Client: The target is a heavy metal transport detoxification protein from Thermoanaerobacterium, possibly a single domain of it. The site is a helical surface with adjoining loops, and the binder is a nanobody.

Target sequence: MIKDVKLNVEGLSCPDCSKKIEQALASQEGVKEAKVLFTTGVAKVKFDDGVIGLDKIKSVIKSFGFNVSD

Starting binder: QLQLVETGGGLVKPGGSLRLSCVVSGFDIYDYGMAWVRQAPGKELEWVSDIYAIVNIAYYADSVKGRFTISTDNAKNTLYLQMSSLKPEDTAVYYCARVSFSGGRGFAYWGQGTQVTVSS

Consultant: Every structure and binding outcome here is computed, not measured. Numbering runs sequentially along each chain, without an antibody scheme. At the start, CDR2 lies against the target's helices and CDR3 reaches its Phe64 and Phe66. Binder Asp50 forms a salt bridge with target Lys20, and binder Gly33 shares a backbone hydrogen bond with target Ser63.

Client: Binder Tyr52 rests on target Phe64, and binder Val55 on target Ala24, Gln28 and Val60. Is Y52F+V55K expected to keep, gain or lose binding?

Consultant: It is expected to lose a great deal, so the starting design remains the incumbent. No reliable bound arrangement emerges. Lysine's charge may be unwelcome in valine's largely nonpolar niche, though this candidate doesn't separate the changes.

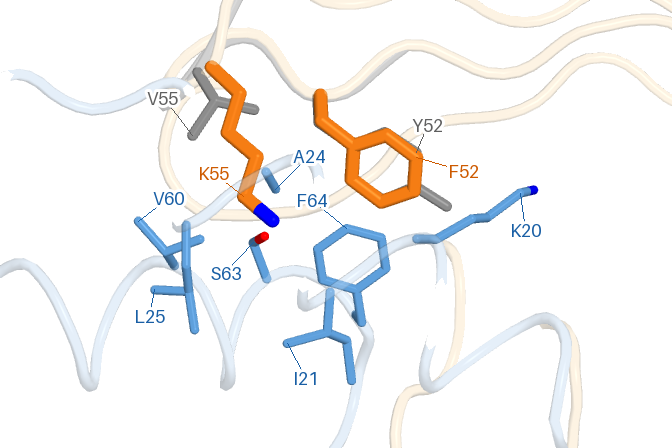
Y52F+V55K is laid onto the earlier pose, with old side chains gray, new ones orange and target residues, including Ala24, Val60 and Phe64, blue. Throughout, dashed lines are the polar contacts of just the one model drawn; only those that persist from model to model count as bonds in the text.

Client: Binder Val99 grazes target Ser63, Phe64 and Gly65. Would V99L loosen the grip?

Consultant: Yes, the predicted grip loosens. Leu99 brushes only Gly65, perhaps because branching farther from the backbone fits this spot less well.

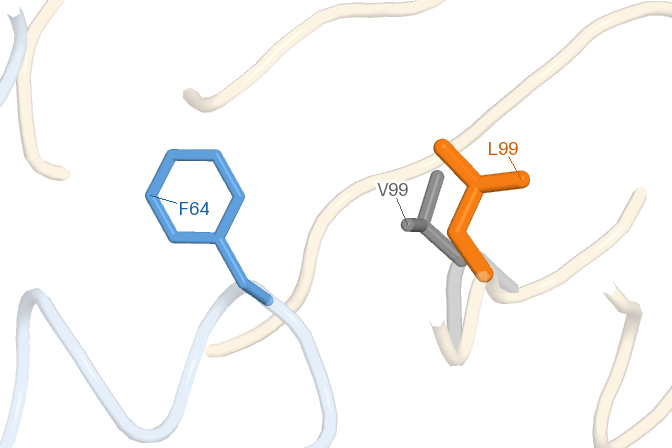
V99L is shown beside target Phe64.

Client: Binder Ile57 sits against target Ala24. Does I57T tend to improve or spoil binding?

Consultant: It tends to spoil modelled binding. Thr57 makes no lasting contact, probably because the shorter, more polar side chain cannot cover alanine's methyl group.

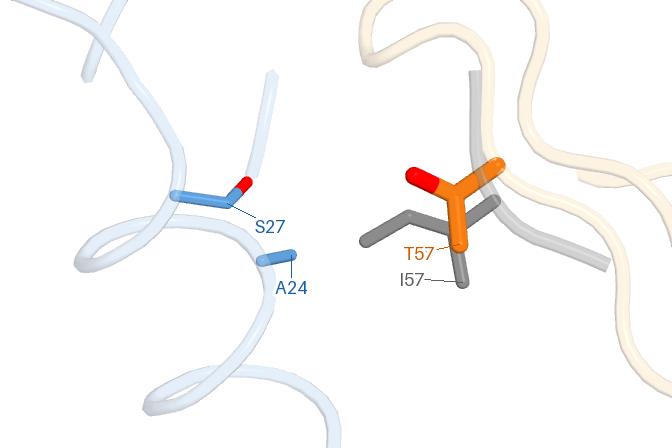
I57T is shown with target Ala24 and Ser27.

Client: Binder Tyr52 meets target Phe64, and binder Ser100 skims target Phe64 and Gly65. Binder Phe101 lies against target Cys17, Phe64 and Phe66, with a backbone hydrogen bond to Phe64. Does Y52F+S100D+F101E give better affinity than the incumbent has?

Consultant: Yes, predicted affinity is better, and this becomes the incumbent. Glu101 gives up packing against Phe64, keeps the other contacts and adds a salt bridge to target Lys20. Phe52 covers target Ser63 as well as Phe64, while Asp100 stays peripheral. The new charge pair plausibly helps, but no single change can take the credit.

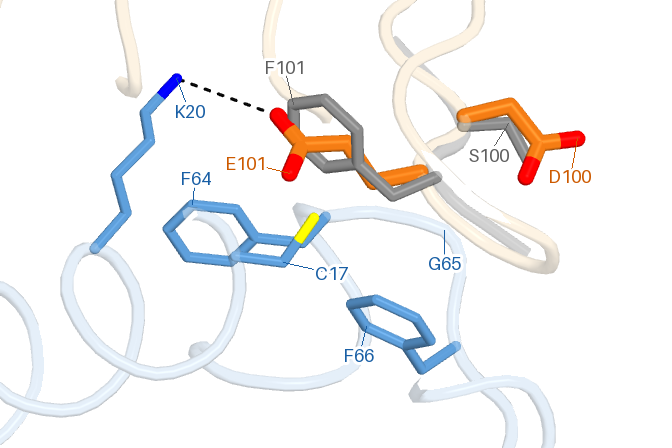
S100D+F101E is shown with target Cys17, Lys20, Phe64, Gly65 and Phe66.

Client: Binder Gly103 shares a backbone hydrogen bond with target Gly11. Should G103S keep, gain or lose binding?

Consultant: It is expected to keep about the same binding, so the incumbent stays. Ser103 loses that bond, while binder Glu101 gains packing against target Phe64, which may compensate.

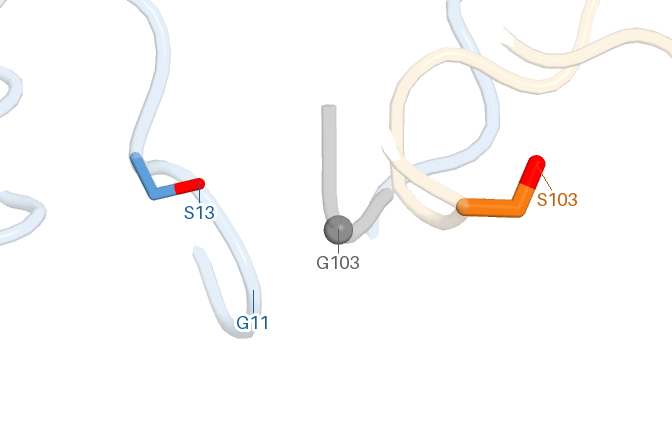
G103S is shown near target Gly11 and Ser13.

Client: Binder Tyr32 lightly touches target Lys62 and Ser63, and binder Val55 nestles among target Ala24, Gln28 and Val60. If Y32T+V55H were made, would it lose grip?

Consultant: Yes, its modelled grip loosens sharply, and the binder has no dependable placement. Histidine, like lysine, is larger and more polar than valine, suggesting that position 55 needs a compact nonpolar group. Neither replacement appears alone, however.

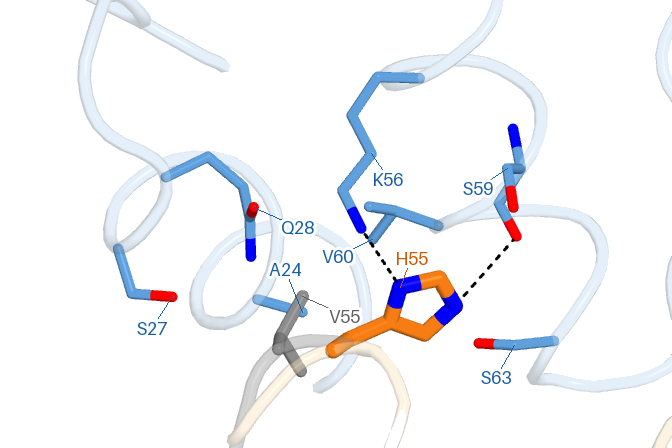
V55H is shown among target residues including Ala24, Gln28 and Val60.

Client: Binder Glu101 pairs with target Lys20, touches Cys17 and Phe66, and bonds to the backbone of Phe64. Does E101Y improve or spoil binding?

Consultant: It seems to do neither in the predictions, so Glu101 stays. Tyr101 keeps the backbone bond, lies against all those target residues and hydrogen-bonds to Lys20. Extra packing may offset both the lost salt bridge and a new approach of binder Arg105 to the similarly charged Lys20.

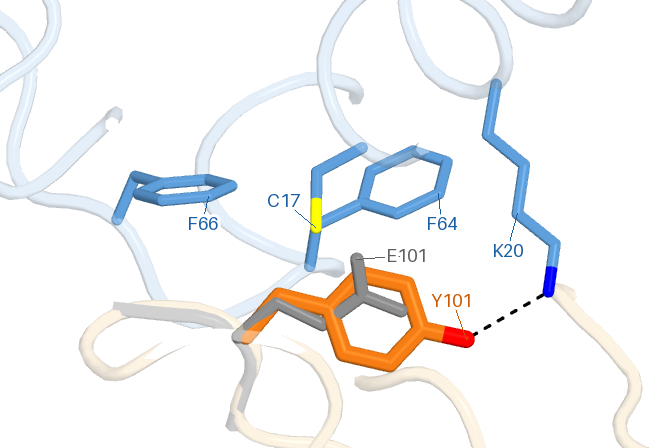
E101Y is shown with target Cys17, Lys20, Phe64 and Phe66.

Client: Binder Asp100 skims target Phe64 and Gly65, next to Glu101 with its bridge to target Lys20. Does D100A+E101F give better affinity than the incumbent has?

Consultant: No, computed affinity is poorer. Ala100 skims the same residues, and Phe101 recovers its starting contacts but offers Lys20 no partner. Since tyrosine holds level, a polar group facing that lysine probably matters, although removing Asp100 may contribute.

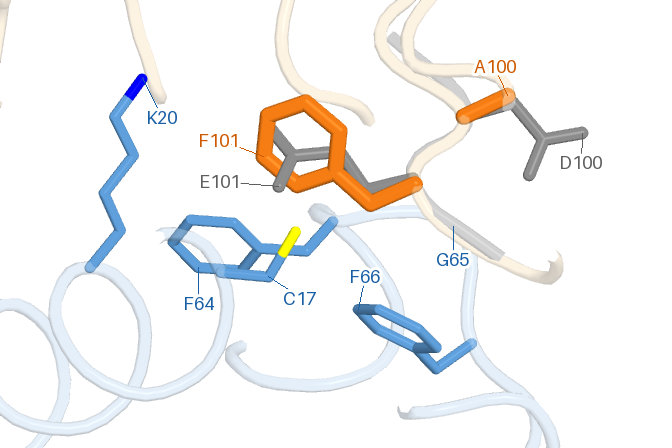
D100A+E101F is shown with target Cys17, Lys20, Phe64, Gly65 and Phe66.

Client: Binder Val99 has only glancing contact with target Ser63, Phe64 and Gly65. Is V99I likely to keep, gain or lose binding?

Consultant: It is predicted to keep it, and the incumbent stands. Ile99 preserves those light contacts, perhaps because, like valine and unlike leucine, it branches right beside the backbone.

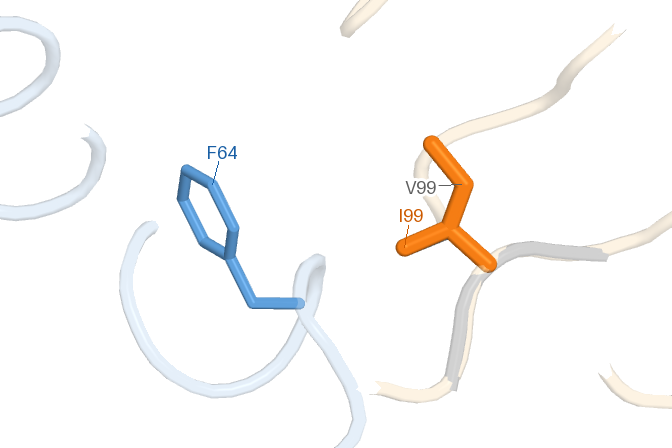
V99I is shown beside target Phe64.

Client: Binder Asp28 and Ile29, in CDR1, have no persistent contact with the target. Would D28T+I29V cost any grip?

Consultant: No, the predicted grip tightens, and this candidate becomes the incumbent. Thr28 and Val29 don't engage the target either, so the contacts leave the gain unexplained.

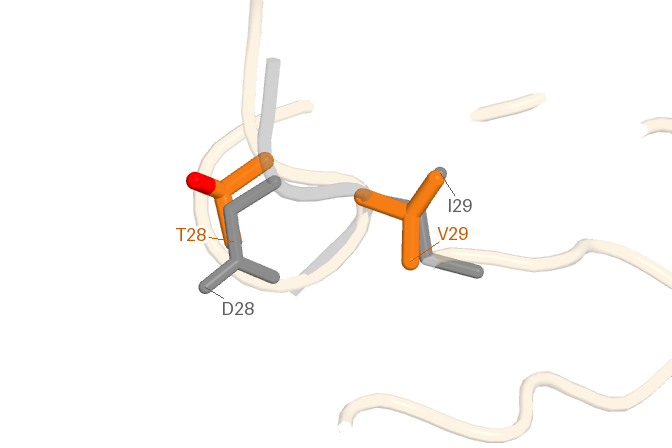
D28T+I29V is shown with no target residue close enough to draw.

Client: Binder Ile54 leans on target Lys56, Ser59 and Val60. Does I54T tend to help or harm binding?

Consultant: It harms predicted binding badly. Thr54 still meets Ser59 and Val60 but trades packing against Lys56 for a backbone hydrogen bond, and binder Tyr30 also bonds to that lysine. These polar links apparently cannot replace isoleucine's nonpolar bulk, as exposed hydrogen bonds must compete with water.

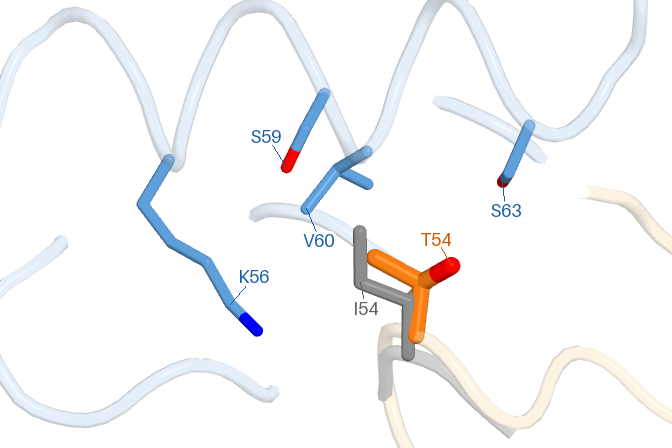
I54T is shown with target Lys56, Ser59, Val60 and Ser63.

Client: With binder Ile54 still against target Lys56, Ser59 and Val60, does I54Y offer better affinity than the incumbent?

Consultant: No, expected affinity is far poorer, and no convincing complex forms in the prediction. The ring is probably too large for this seat on the helix. Taken with threonine, that suggests both size and nonpolar character matter.

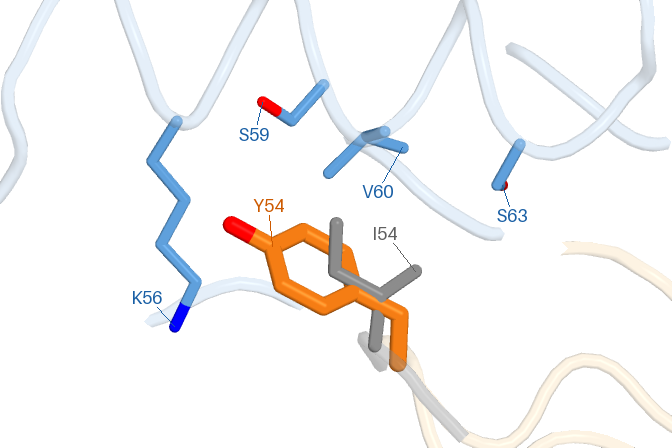
I54Y is shown with target Lys56, Ser59, Val60 and Ser63.

Client: Binder Asp31 brushes target Ser59 and Ser63, binder Asp100 skims target Phe64 and Gly65, and binder Gly103 bonds to target Gly11. Should D31T+D100M+G103L keep, gain or lose binding?

Consultant: It is expected to lose heavily. Thr31 brushes only Ser63 and Leu103 loses the Gly11 bond, although Met100 settles against Gly65 and binder Ser102 bonds to that glycine's backbone. G103S sheds the Gly11 bond without penalty, so leucine's bulk or the removed acidic groups are likelier causes, with none isolated.

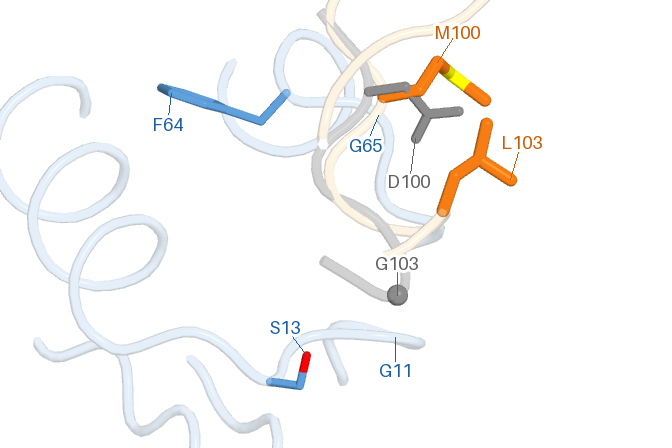
D100M+G103L is shown with target Gly11, Ser13, Phe64 and Gly65.

Client: Binder Phe52 covers target Ser63 and Phe64, while binder Asp100 just reaches target Phe64 and Gly65. If F52W+D100W were made, would its grip loosen?

Consultant: Yes, the computed grip loosens greatly, with no trustworthy docking position. Tryptophans at both positions may crowd the area around Phe64, though either could be responsible alone.

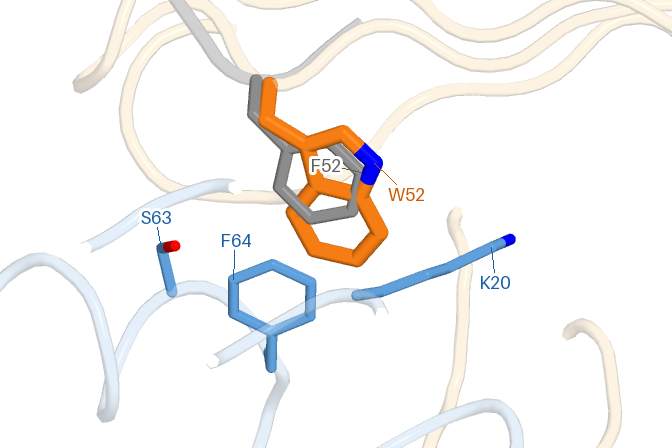
F52W is shown with target Lys20, Ser63 and Phe64.

Client: Binder Gly103 has its backbone bond to target Gly11, and binder Arg105 has no regular partner on the target. Does G103T+R105S improve or spoil binding?

Consultant: It seems to do neither, as modelled, so the incumbent stays. Neither new residue holds on to the target, which again suggests that the Gly11 bond is dispensable.

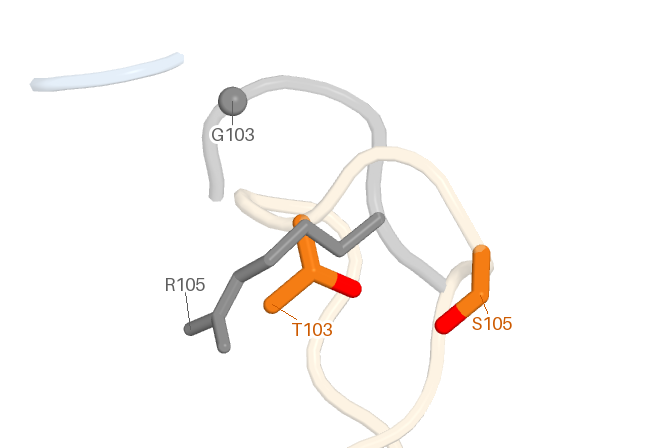
G103T+R105S is shown with the old binder laid onto the new pose and no target residue near enough to draw.

Client: Binder Tyr59 lies against target Lys20. Does Y59W give better affinity than the incumbent has?

Consultant: Yes, predicted affinity is better, and the change is kept. Trp59 retains Lys20 and also reaches target Gln23. Its broader ring probably covers more of the hydrocarbon portions of these side chains, which sit about a helical turn apart.

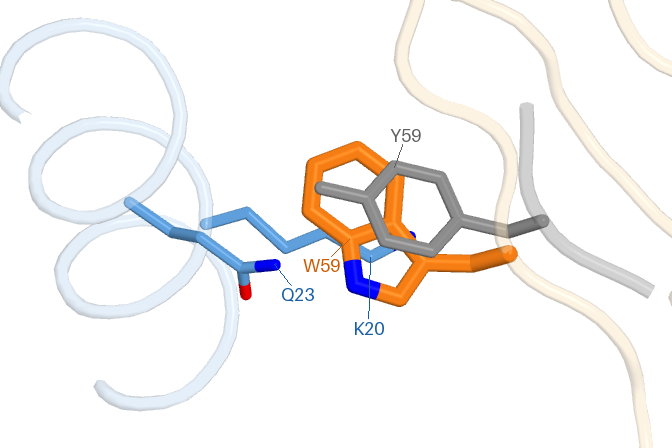
Y59W is shown with target Lys20 and Gln23.

Client: Which design is best overall?

Consultant: It is the one carrying D28T+I29V+Y52F+Y59W+S100D+F101E. Its predicted binding is far better than the starting design's, and its interface is modelled with confidence.

Final binder: QLQLVETGGGLVKPGGSLRLSCVVSGFTVYDYGMAWVRQAPGKELEWVSDIFAIVNIAWYADSVKGRFTISTDNAKNTLYLQMSSLKPEDTAVYYCARVDESGGRGFAYWGQGTQVTVSS

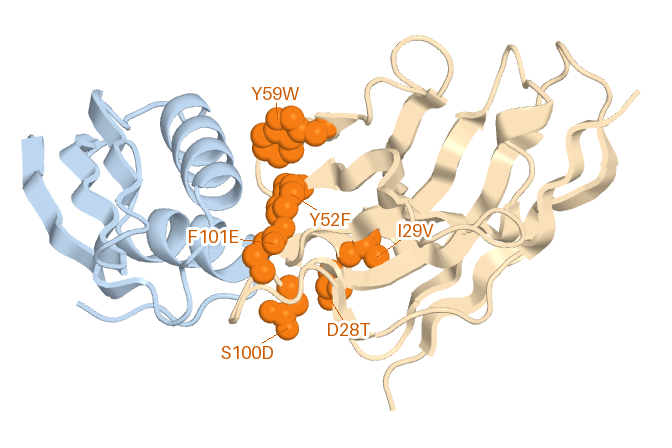
The whole final complex is shown with the target pale blue, the binder pale orange and side chains that differ from the start as orange spheres.

Client: What does this target want from a binder?

Consultant: The predictions favor a closely fitted, largely nonpolar CDR2. That means binder Ile54 and Val55 around target Val60, binder Phe52 over target Ser63 and Phe64, and binder Trp59 across target Lys20 and Gln23. Isoleucine also fares better than threonine at binder position 57.

They also favor polar partners near target Lys20: binder Asp50, and glutamate or tyrosine at 101. In the final model only Asp50 shows the salt bridge, so Glu101's bridge may not be essential. Glu101 still rests on target Cys17 and Phe66, with binder Ser102 also against Phe66. Backbone hydrogen bonds join binder Gly33 to target Ser63 and binder Glu101 to target Phe64.

Elsewhere on the binder, they favor valine or isoleucine at 99 and the Thr28 and Val29 pair, and they tolerate small residues at 103. They disfavor leucine at 99 and threonine or tyrosine at 54. Less certainly, because those changes come in combinations, they disfavor larger polar residues at 55, tryptophan at 52, nonpolar replacements for Asp100 and leucine at 103.